# Substitutions in a nanobody directed at a colicin D C-terminal domain

A leucine near the end of a helix lies at the centre of the site examined here, flanked by a strand and a loop. The target is a colicin D C-terminal domain-containing protein from Duganella, possibly represented by a single domain, and the binder is a 115-residue nanobody. All structures and binding outcomes come from computational prediction, not measurement.

Target sequence: MNTGYRWMHFRMKRLQHTFRHARNFGVLGTSNKNTLAAFRRALLAHIASPHTTVLEGYYRNRPVTHFIDLRSGLNVMRGADGYYLSGWRLNERQFGCLLNSGRVGGAKS

Starting nanobody: QVQLQESGGGLVQPGGSLRLSCAASGSIEDFDFDGWYRQPPGKQREWVATITRDGVLHYADSVKGRFAISRDNAKNTVYLQMNDLKPEDTAVYYCNALFRGRLSWGQGTQVTVSS

Predicted starting complex, target first:
């Protein structure tokens, strides 16, 4: 399967910062070398999956590519620079907002 | 390019029902999702309901249990069944769809709930 646009780069600091979301991607336990590697692999698998819908939009007014699993609300965001930004399972309001306008965040805290 | 056309709006008394239709120019089976939104007078457009390609249904809390989204692939149409209507449901209702990375919107249909 050609997934030329379904890849992203990582900054370790960003991956560590967003590890609080790792359980959304099936990665359990505390942040360490092994669980961070598992988290990175899970994020790559998510964006490569044919079940994941690609939607251009915004995160807190930053342009991003959303990789949204419409079945579950699980979303991963890649910045315009091609780097992983964040990801988590959207609640119902966030999910509706994403599908309305491509936006996550920015309207409240 | 997908074209969408809403119909079925009108004036209805509180407690009444309406079914909105969203007819599509493309095959709705190929859309990543179809959704319904509404814009109440003087307010921003708000999400109502979504049906995904895989048939998963999502609803805003304000309409759960009263509204039902569905689709009929043979008629190439997405429906919003609205029951137990209330004055706060008064709005212009829009449908949308995502196909090949592009969102398309209908022109809207007015729903007015008034005694």
């Amino acid at each position: 399967m050609n997934t030329g646009y379904r890849w992203m780069h990582f900054r370790m600091k960003r991956l560590q910062h967003t590890f609080r979301h790792a359980r959304n991607f099936g990665v359990l336990g505390t942040s360490n070398k092994n669980t961070l590697a598992a988290f990175r692999r899970a994020l790559l698998a998510h964006i490569a999956s044919p079940h994941t819908t690609v939607l251009e939009g915004y995160y807190r007014n930053r342009p991003v590519t959303h990789f949204i699993d419409l079945r579950s609300g699980l979303n991963v965001m890649r910045g315009a620079d091609g780097y992983y930004l964040s990801g988590w399972r959207l609640n119902e309001r966030q999910f509706g907002c994403l599908l309305n306008s491509g936006r996550v965040g920015g309207a409240k805290s | 390019q997908v074209q969408l056309q809403e119909s079925g709006g009108g004036l209805v008394q509180p407690g009444g029902s309406l079914r909105l239709s969203c007819a599509a120019s493309g095959s709705i089976e190929d859309f990543d999702f179809d959704g319904w939104y509404r814009q109440p007078p003087g307010k921003q457009r708000e999400w109502v309901a979504t049906i995904t390609r895989d048939g998963v249904l999502h609803y805003a809390d304000s309409v759960k249990g009263r509204f039902a989204i569905s689709r009929d692939n043979a008629k190439n149409t997405v429906y919003l069944q609205m029951n137990d209507l209330k004055p706060e449901d008064t709005a212009v209702y829009y449908c949308n769809a995502l196909f090949r990375g592009r969102l398309s919107w209908g022109q809207g249909t007015q729903v007015t709930v008034s005694s």

Numbering runs sequentially along each chain and follows no antibody scheme. Every substitution is in the nanobody, and each design is compared with its parent, the best design so far. Initially, the nanobody's F33, T50 and N96 meet that leucine, target L99, while framework residues Y37, W47 and W105 lie along its helix.

## 1. D32E and F33P

In CDR1, D32 rests against target T53, and F33 against target L70 and L99. The variant is predicted to bind more loosely than the parent. It has no reliable pose, so its contacts are unknown. Proline removes an aromatic ring from two leucines and constrains the loop, a plausible cost that cannot be separated from that of the longer glutamate.

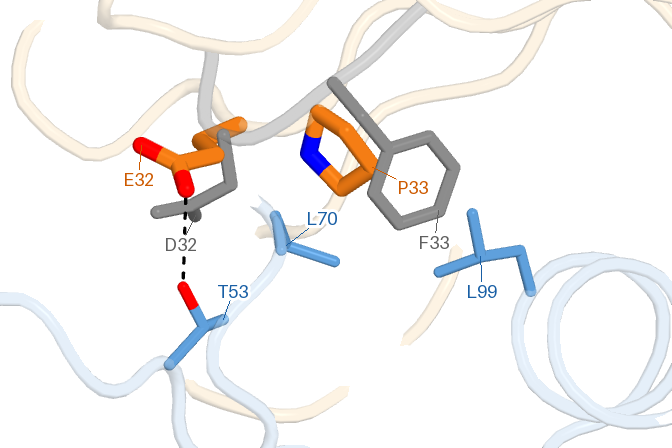
F33P and D32E are shown with target T53, L70 and L99, with old side chains in gray, new ones in orange and target residues in blue. These views use one predicted model apiece and draw its polar contacts as dashes; the text counts only contacts that most of the models share.

## 2. G101P and L103P

In CDR3, G101 grazes target V54, and L103 grazes target L99 and N100. The variant's predicted binding underperforms the parent's, and its placement is uncertain. Little direct contact is at stake, so the prolines may instead distort the loop.

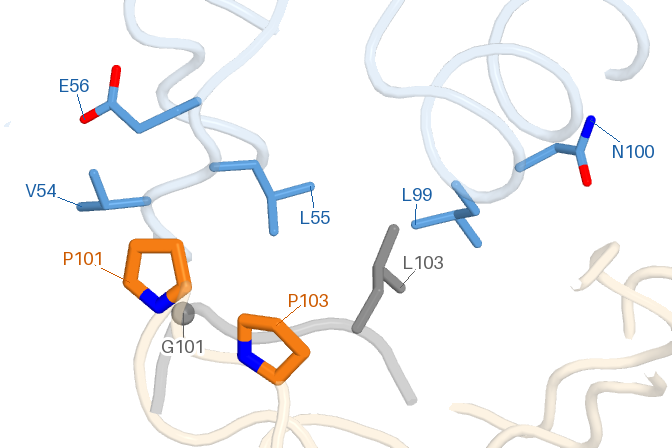
L103P and G101P are shown with target V54, L55, E56, L99 and N100.

## 3. F33W and Y59R

F33 contacts target L70 and L99, while Y59 in CDR2 only brushes target E92. The pair is expected to weaken the complex. No dependable pose emerges. Tryptophan may be too bulky for the space beside the leucines, although arginine could also be responsible.

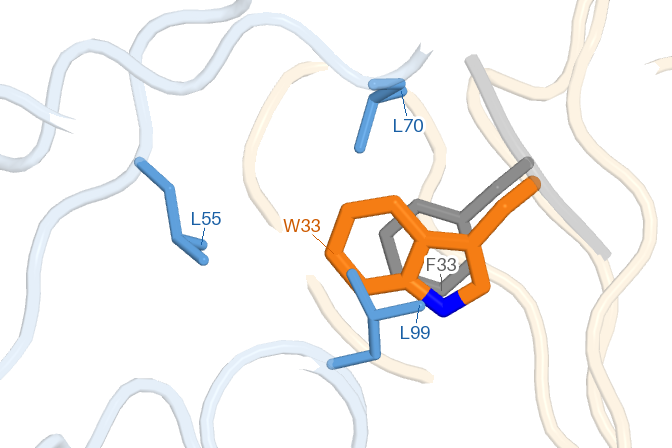
F33W is shown with target L55, L70 and L99.

## 4. D32N and L98V

D32 lies against target T53, and L98 in CDR3 against target L55. The predicted advantage goes to the parent, and the variant's pose is unresolved. Asparagine removes a charge, while the shorter valine may reach target L55 less well; either could matter.

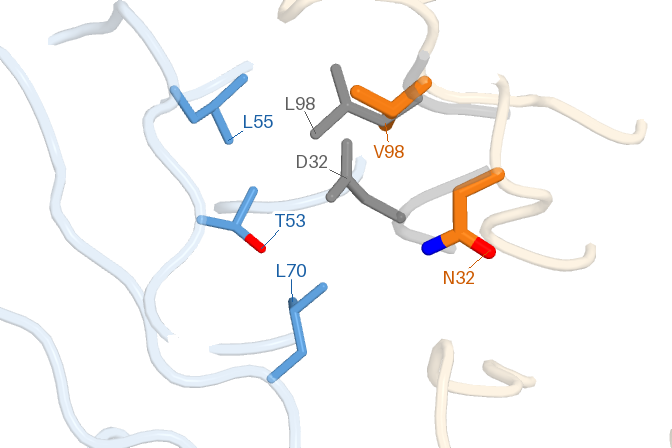
L98V and D32N, laid onto the parent's pose, are shown with target T53, L55 and L70.

## 5. T52N and L103I

T52 in CDR2 touches target L70, and L103 sits at the margin of target L99 and N100. Computed binding is looser than in the parent. The variant cannot be placed with confidence. A larger polar group may suit the target leucine poorly, or isoleucine's branching near the backbone may disturb CDR3.

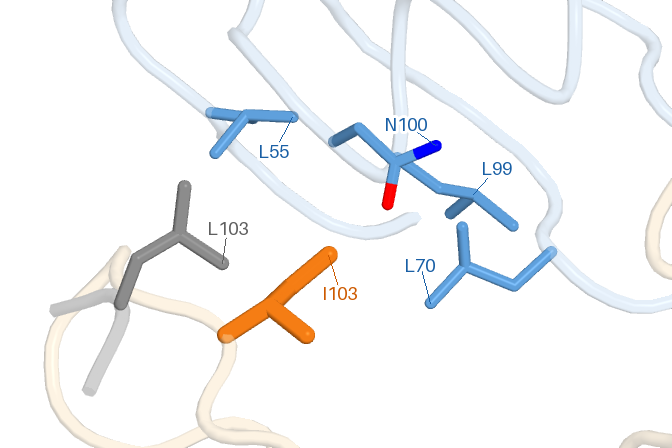
L103I is shown with target L55, L70, L99 and N100.

## 6. F33L and D54V

F33 covers target L70 and L99, and D54 in CDR2 lies against target R71. In modelled binding, the variant falls behind the parent, with no trustworthy pose. Leucine offers less nonpolar surface than phenylalanine, and valine removes a negative charge beside an arginine, so both are plausible causes.

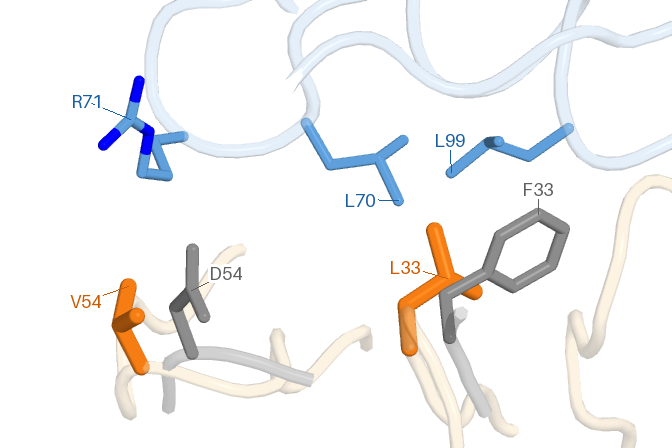
F33L and D54V are shown with target L70, R71 and L99.

## 7. G101D and L103F

G101 makes marginal contact with target V54, as L103 does with target L99 and N100. These substitutions are expected to weaken the complex. The binding geometry is undetermined. Aspartate may be repelled by nearby target E56, and phenylalanine may crowd the helix.

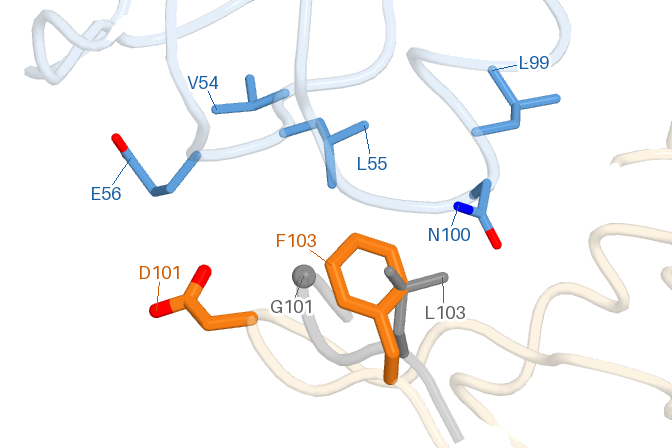
L103F and G101D, laid onto the parent's pose, are shown with target V54, L55, E56, L99 and N100.

## 8. D54I and H58K

D54 contacts target R71. H58, also in CDR2, hydrogen-bonds to the backbone of target L70 and leans on target F95. The prediction favors the parent and gives the variant no settled pose. Losing the acid beside target R71 is again a possible cause, but this design alone cannot apportion the effect.

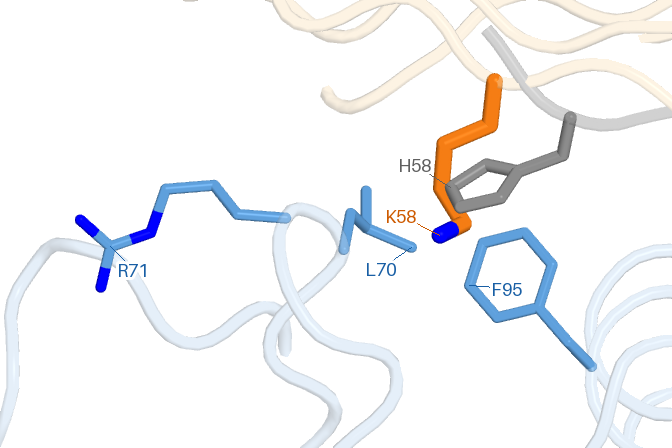
H58K is shown with target L70, R71 and F95.

## 9. V56P and Y59F

In CDR2, V56 rests on target R71, and Y59 grazes target E92. The variant is predicted to bind less tightly, and its orientation is uncertain. Phenylalanine removes only a hydroxyl, whereas proline removes a backbone hydrogen-bond donor and may reshape CDR2. The starting nanobody remains the parent.

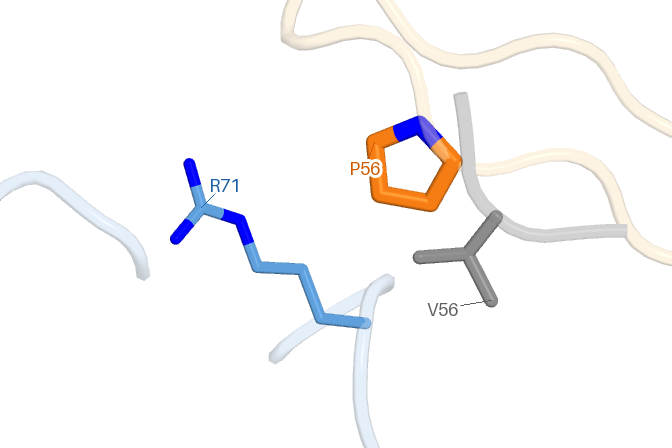
V56P is shown with target R71.

## 10. I28T and H58K

I28 in CDR1 has no persistent target contact, while H58 meets target F95 and the backbone of target L70. The variant's predicted binding outperforms the parent's, and both substitutions are carried forward.

T28 also makes no steady contact. K58 keeps the contact with target F95 but not the hydrogen bond. W47 now reaches target F95, while Y37 loses its bond to the backbone of target L99. Lysine's flexible chain may let the framework settle against the helix, although T28 could act indirectly. Since lysine is tolerated here, D54I becomes the likelier liability in design 8.

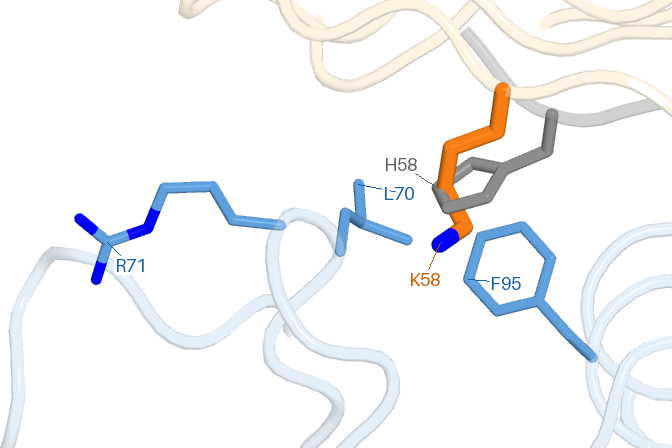
H58K is shown with target L70, R71 and F95.

## 11. D54R and V56N

In the new parent, D54 skims target H51 and R71, and V56 lies against target R71. The pair is expected to weaken the complex greatly, and no reliable pose results. Arginine brings a like charge toward target R71, while asparagine replaces a nonpolar contact; both may contribute.

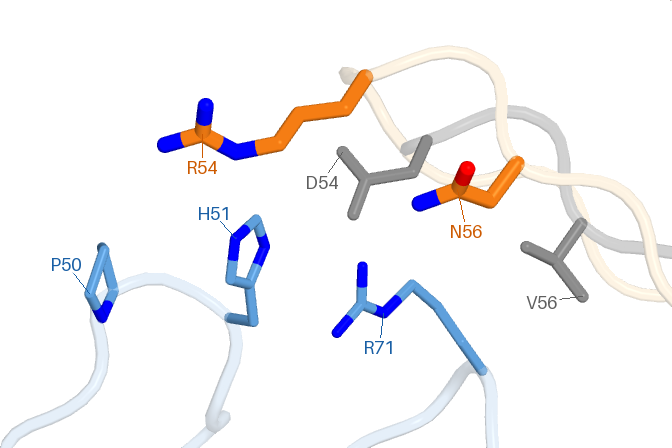
D54R and V56N are shown with target P50, H51 and R71.

## 12. T52S and G101R

T52 contacts target L70, and G101 lightly touches target V54 and L55. The predicted advantage goes to the variant, which becomes the parent.

S52 still contacts target L70. R101 lies along target V54 and E56 and forms a salt bridge with the latter, despite approaching the like charge of target R78. F33 gains contact with target T53, and D54 hydrogen-bonds to target H51. The salt bridge is the likeliest explanation and fits the poorer result with aspartate in design 7, though serine's share is unknown.

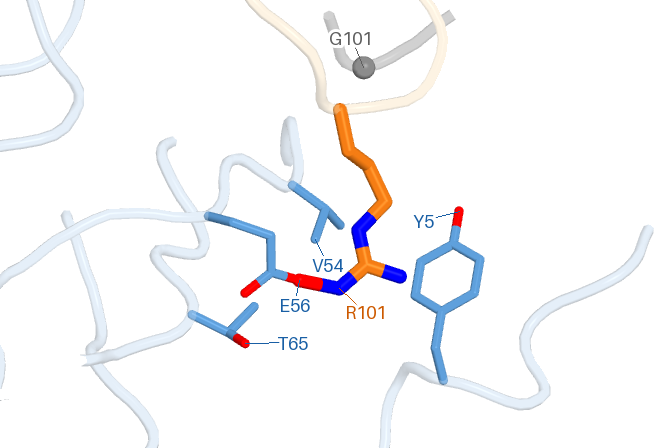
G101R is shown with target Y5, V54, E56 and T65.

## 13. L98I and L103A

Both CDR3 leucines now contact target L55, and L103 also meets target S101. The variant is predicted to bind far more loosely than the parent.

I98 retains its contact, but A103 has no lasting one. W105 loses a hydrogen bond to the backbone of target N100, while Y37 gains contact with target L99. Alanine probably leaves a gap beside target L55, although isoleucine's altered shape may add to the loss.

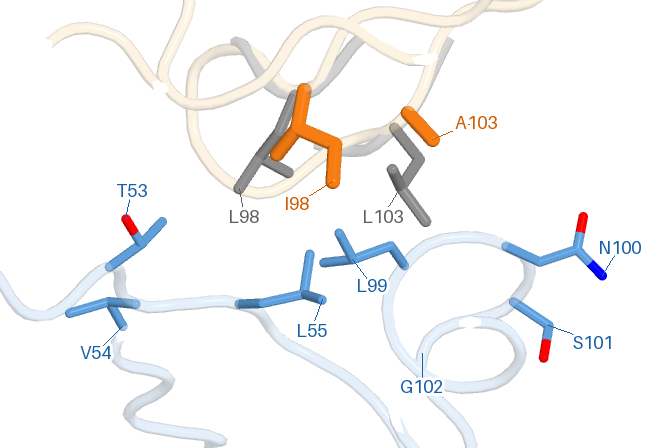
L98I and L103A are shown with target T53, V54, L55, L99, N100, S101 and G102.

## 14. D32Y and D54L

D32 touches target T53, and D54 hydrogen-bonds to target H51. Predicted binding falls far below the parent's, with no credible pose. Leucine cannot make that hydrogen bond, and tyrosine may be too large beside the target strand. Both substitutions also remove a negative charge.

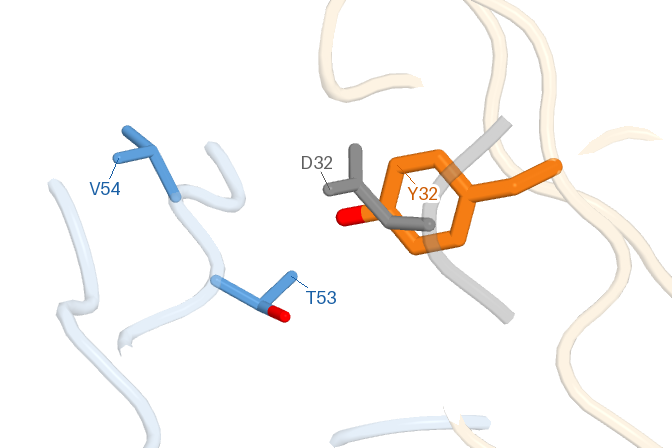
D32Y, laid onto the parent's pose, is shown with target T53 and V54.

## 15. F33L and K58M

F33 spans target T53, L70 and L99, and K58 rests on target F95. The complex is expected to be much weaker.

L33 keeps target T53 and L70 but no longer reaches target L99, while M58 contacts target L70 and F95. Y37 gains contact with target L99 but loses hydrogen bonds to the backbone of target G96 and N100. D32 leaves target T53, and D61 moves against the like-charged target E92. As in design 6, the missing ring is a plausible cause, though methionine may contribute.

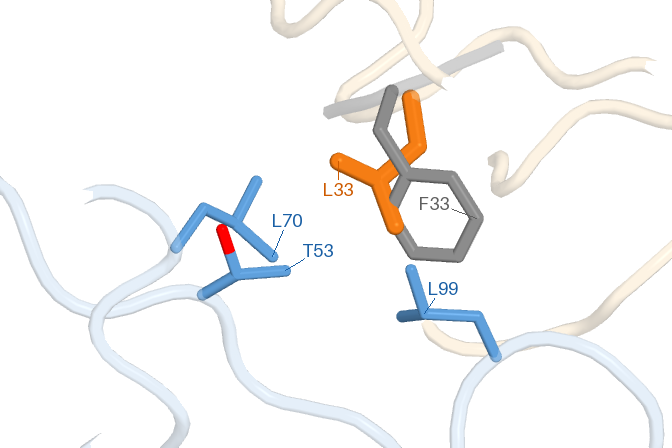
F33L is shown with target T53, L70 and L99.

## 16. D34T and V56F

D34 in CDR1 has no consistent target contact, and V56 touches target R71. The prediction strongly favors the variant, and both substitutions are kept.

T34 makes no steady contact either, whereas F56 covers target L70 as well as R71. D54 exchanges its hydrogen bond to target H51 for a salt bridge with target R71, and K58 bonds to the backbone of target L70. Y37 gains contact with target L99 while losing its bonds to the backbone of target G96 and N100. The broad ring probably fits this target loop better than valine does, but removing the charge at position 34 could also help.

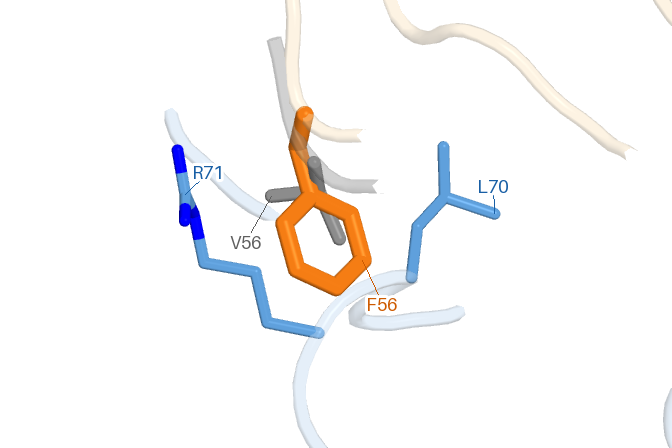
V56F is shown with target L70 and R71.

## 17. F33N and L98Y

F33 contacts target T53, L70 and L99, and L98 contacts target L55. The variant is expected to bind much less tightly, and the parent is retained.

N33 hydrogen-bonds to target T53 and touches target L70 but loses target L99. Y98 still meets target L55. Elsewhere, D32 leaves target T53, K58 loses its bond to target L70, and R101 leaves target V54. The new hydrogen bond apparently cannot offset the lost nonpolar contact, and tyrosine's bulk may displace CDR3.

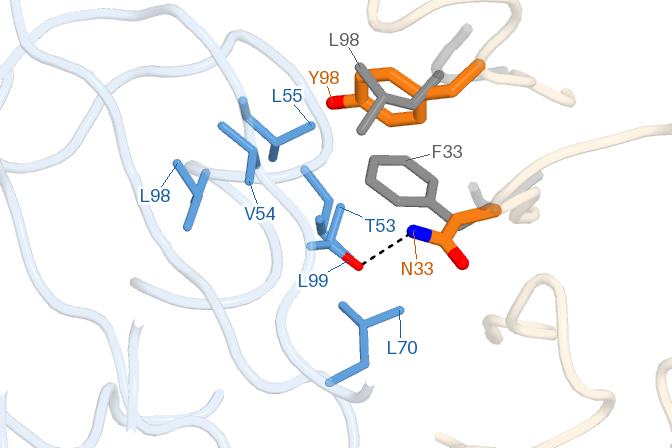
F33N and L98Y are shown with target T53, V54, L55, L70, L98 and L99.

## The final design and what the target favors

Design 16 is the best overall and is predicted to bind far better than the starting nanobody. It carries I28T, D34T, T52S, V56F, H58K and G101R.

Final sequence: QVQLQESGGGLVQPGGSLRLSCAASGSTEDFDFTGWYRQPPGKQREWVATISRDGFLKYADSVKGRFAISRDNAKNTVYLQMNDLKPEDTAVYYCNALFRRRLSWGQGTQVTVSS

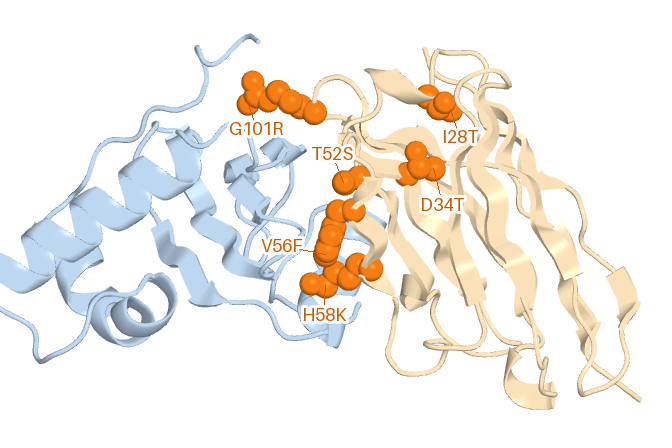
The final complex is shown with the target in pale blue, the nanobody in pale orange and the side chains that differ from the start as orange spheres.

The predictions favor close nonpolar cover of the target's leucines: phenylalanine at nanobody position 33 across target L70 and L99, phenylalanine at 56 over target L70 and R71, and leucines at 98 and 103 against target L55. Nanobody Y37, R45, W47, T50, N96 and W105 support the interface along the target helix, although none is varied here.

Around this core, the predictions favor aspartate at 54 opposite target R71, arginine at 101 opposite target E56, and lysine at 58, which rests on target F95 and bonds to the backbone of target L70 and R71. Aspartate at 32 and serine at 52 are compatible with this arrangement.

The predictions disfavor replacing nanobody D32, F33, L98 or L103 with the residues tried, placing nonpolar or positive side chains at 54, and introducing proline into the contact loops. Because substitutions always come in pairs, each preference for a single position remains an inference.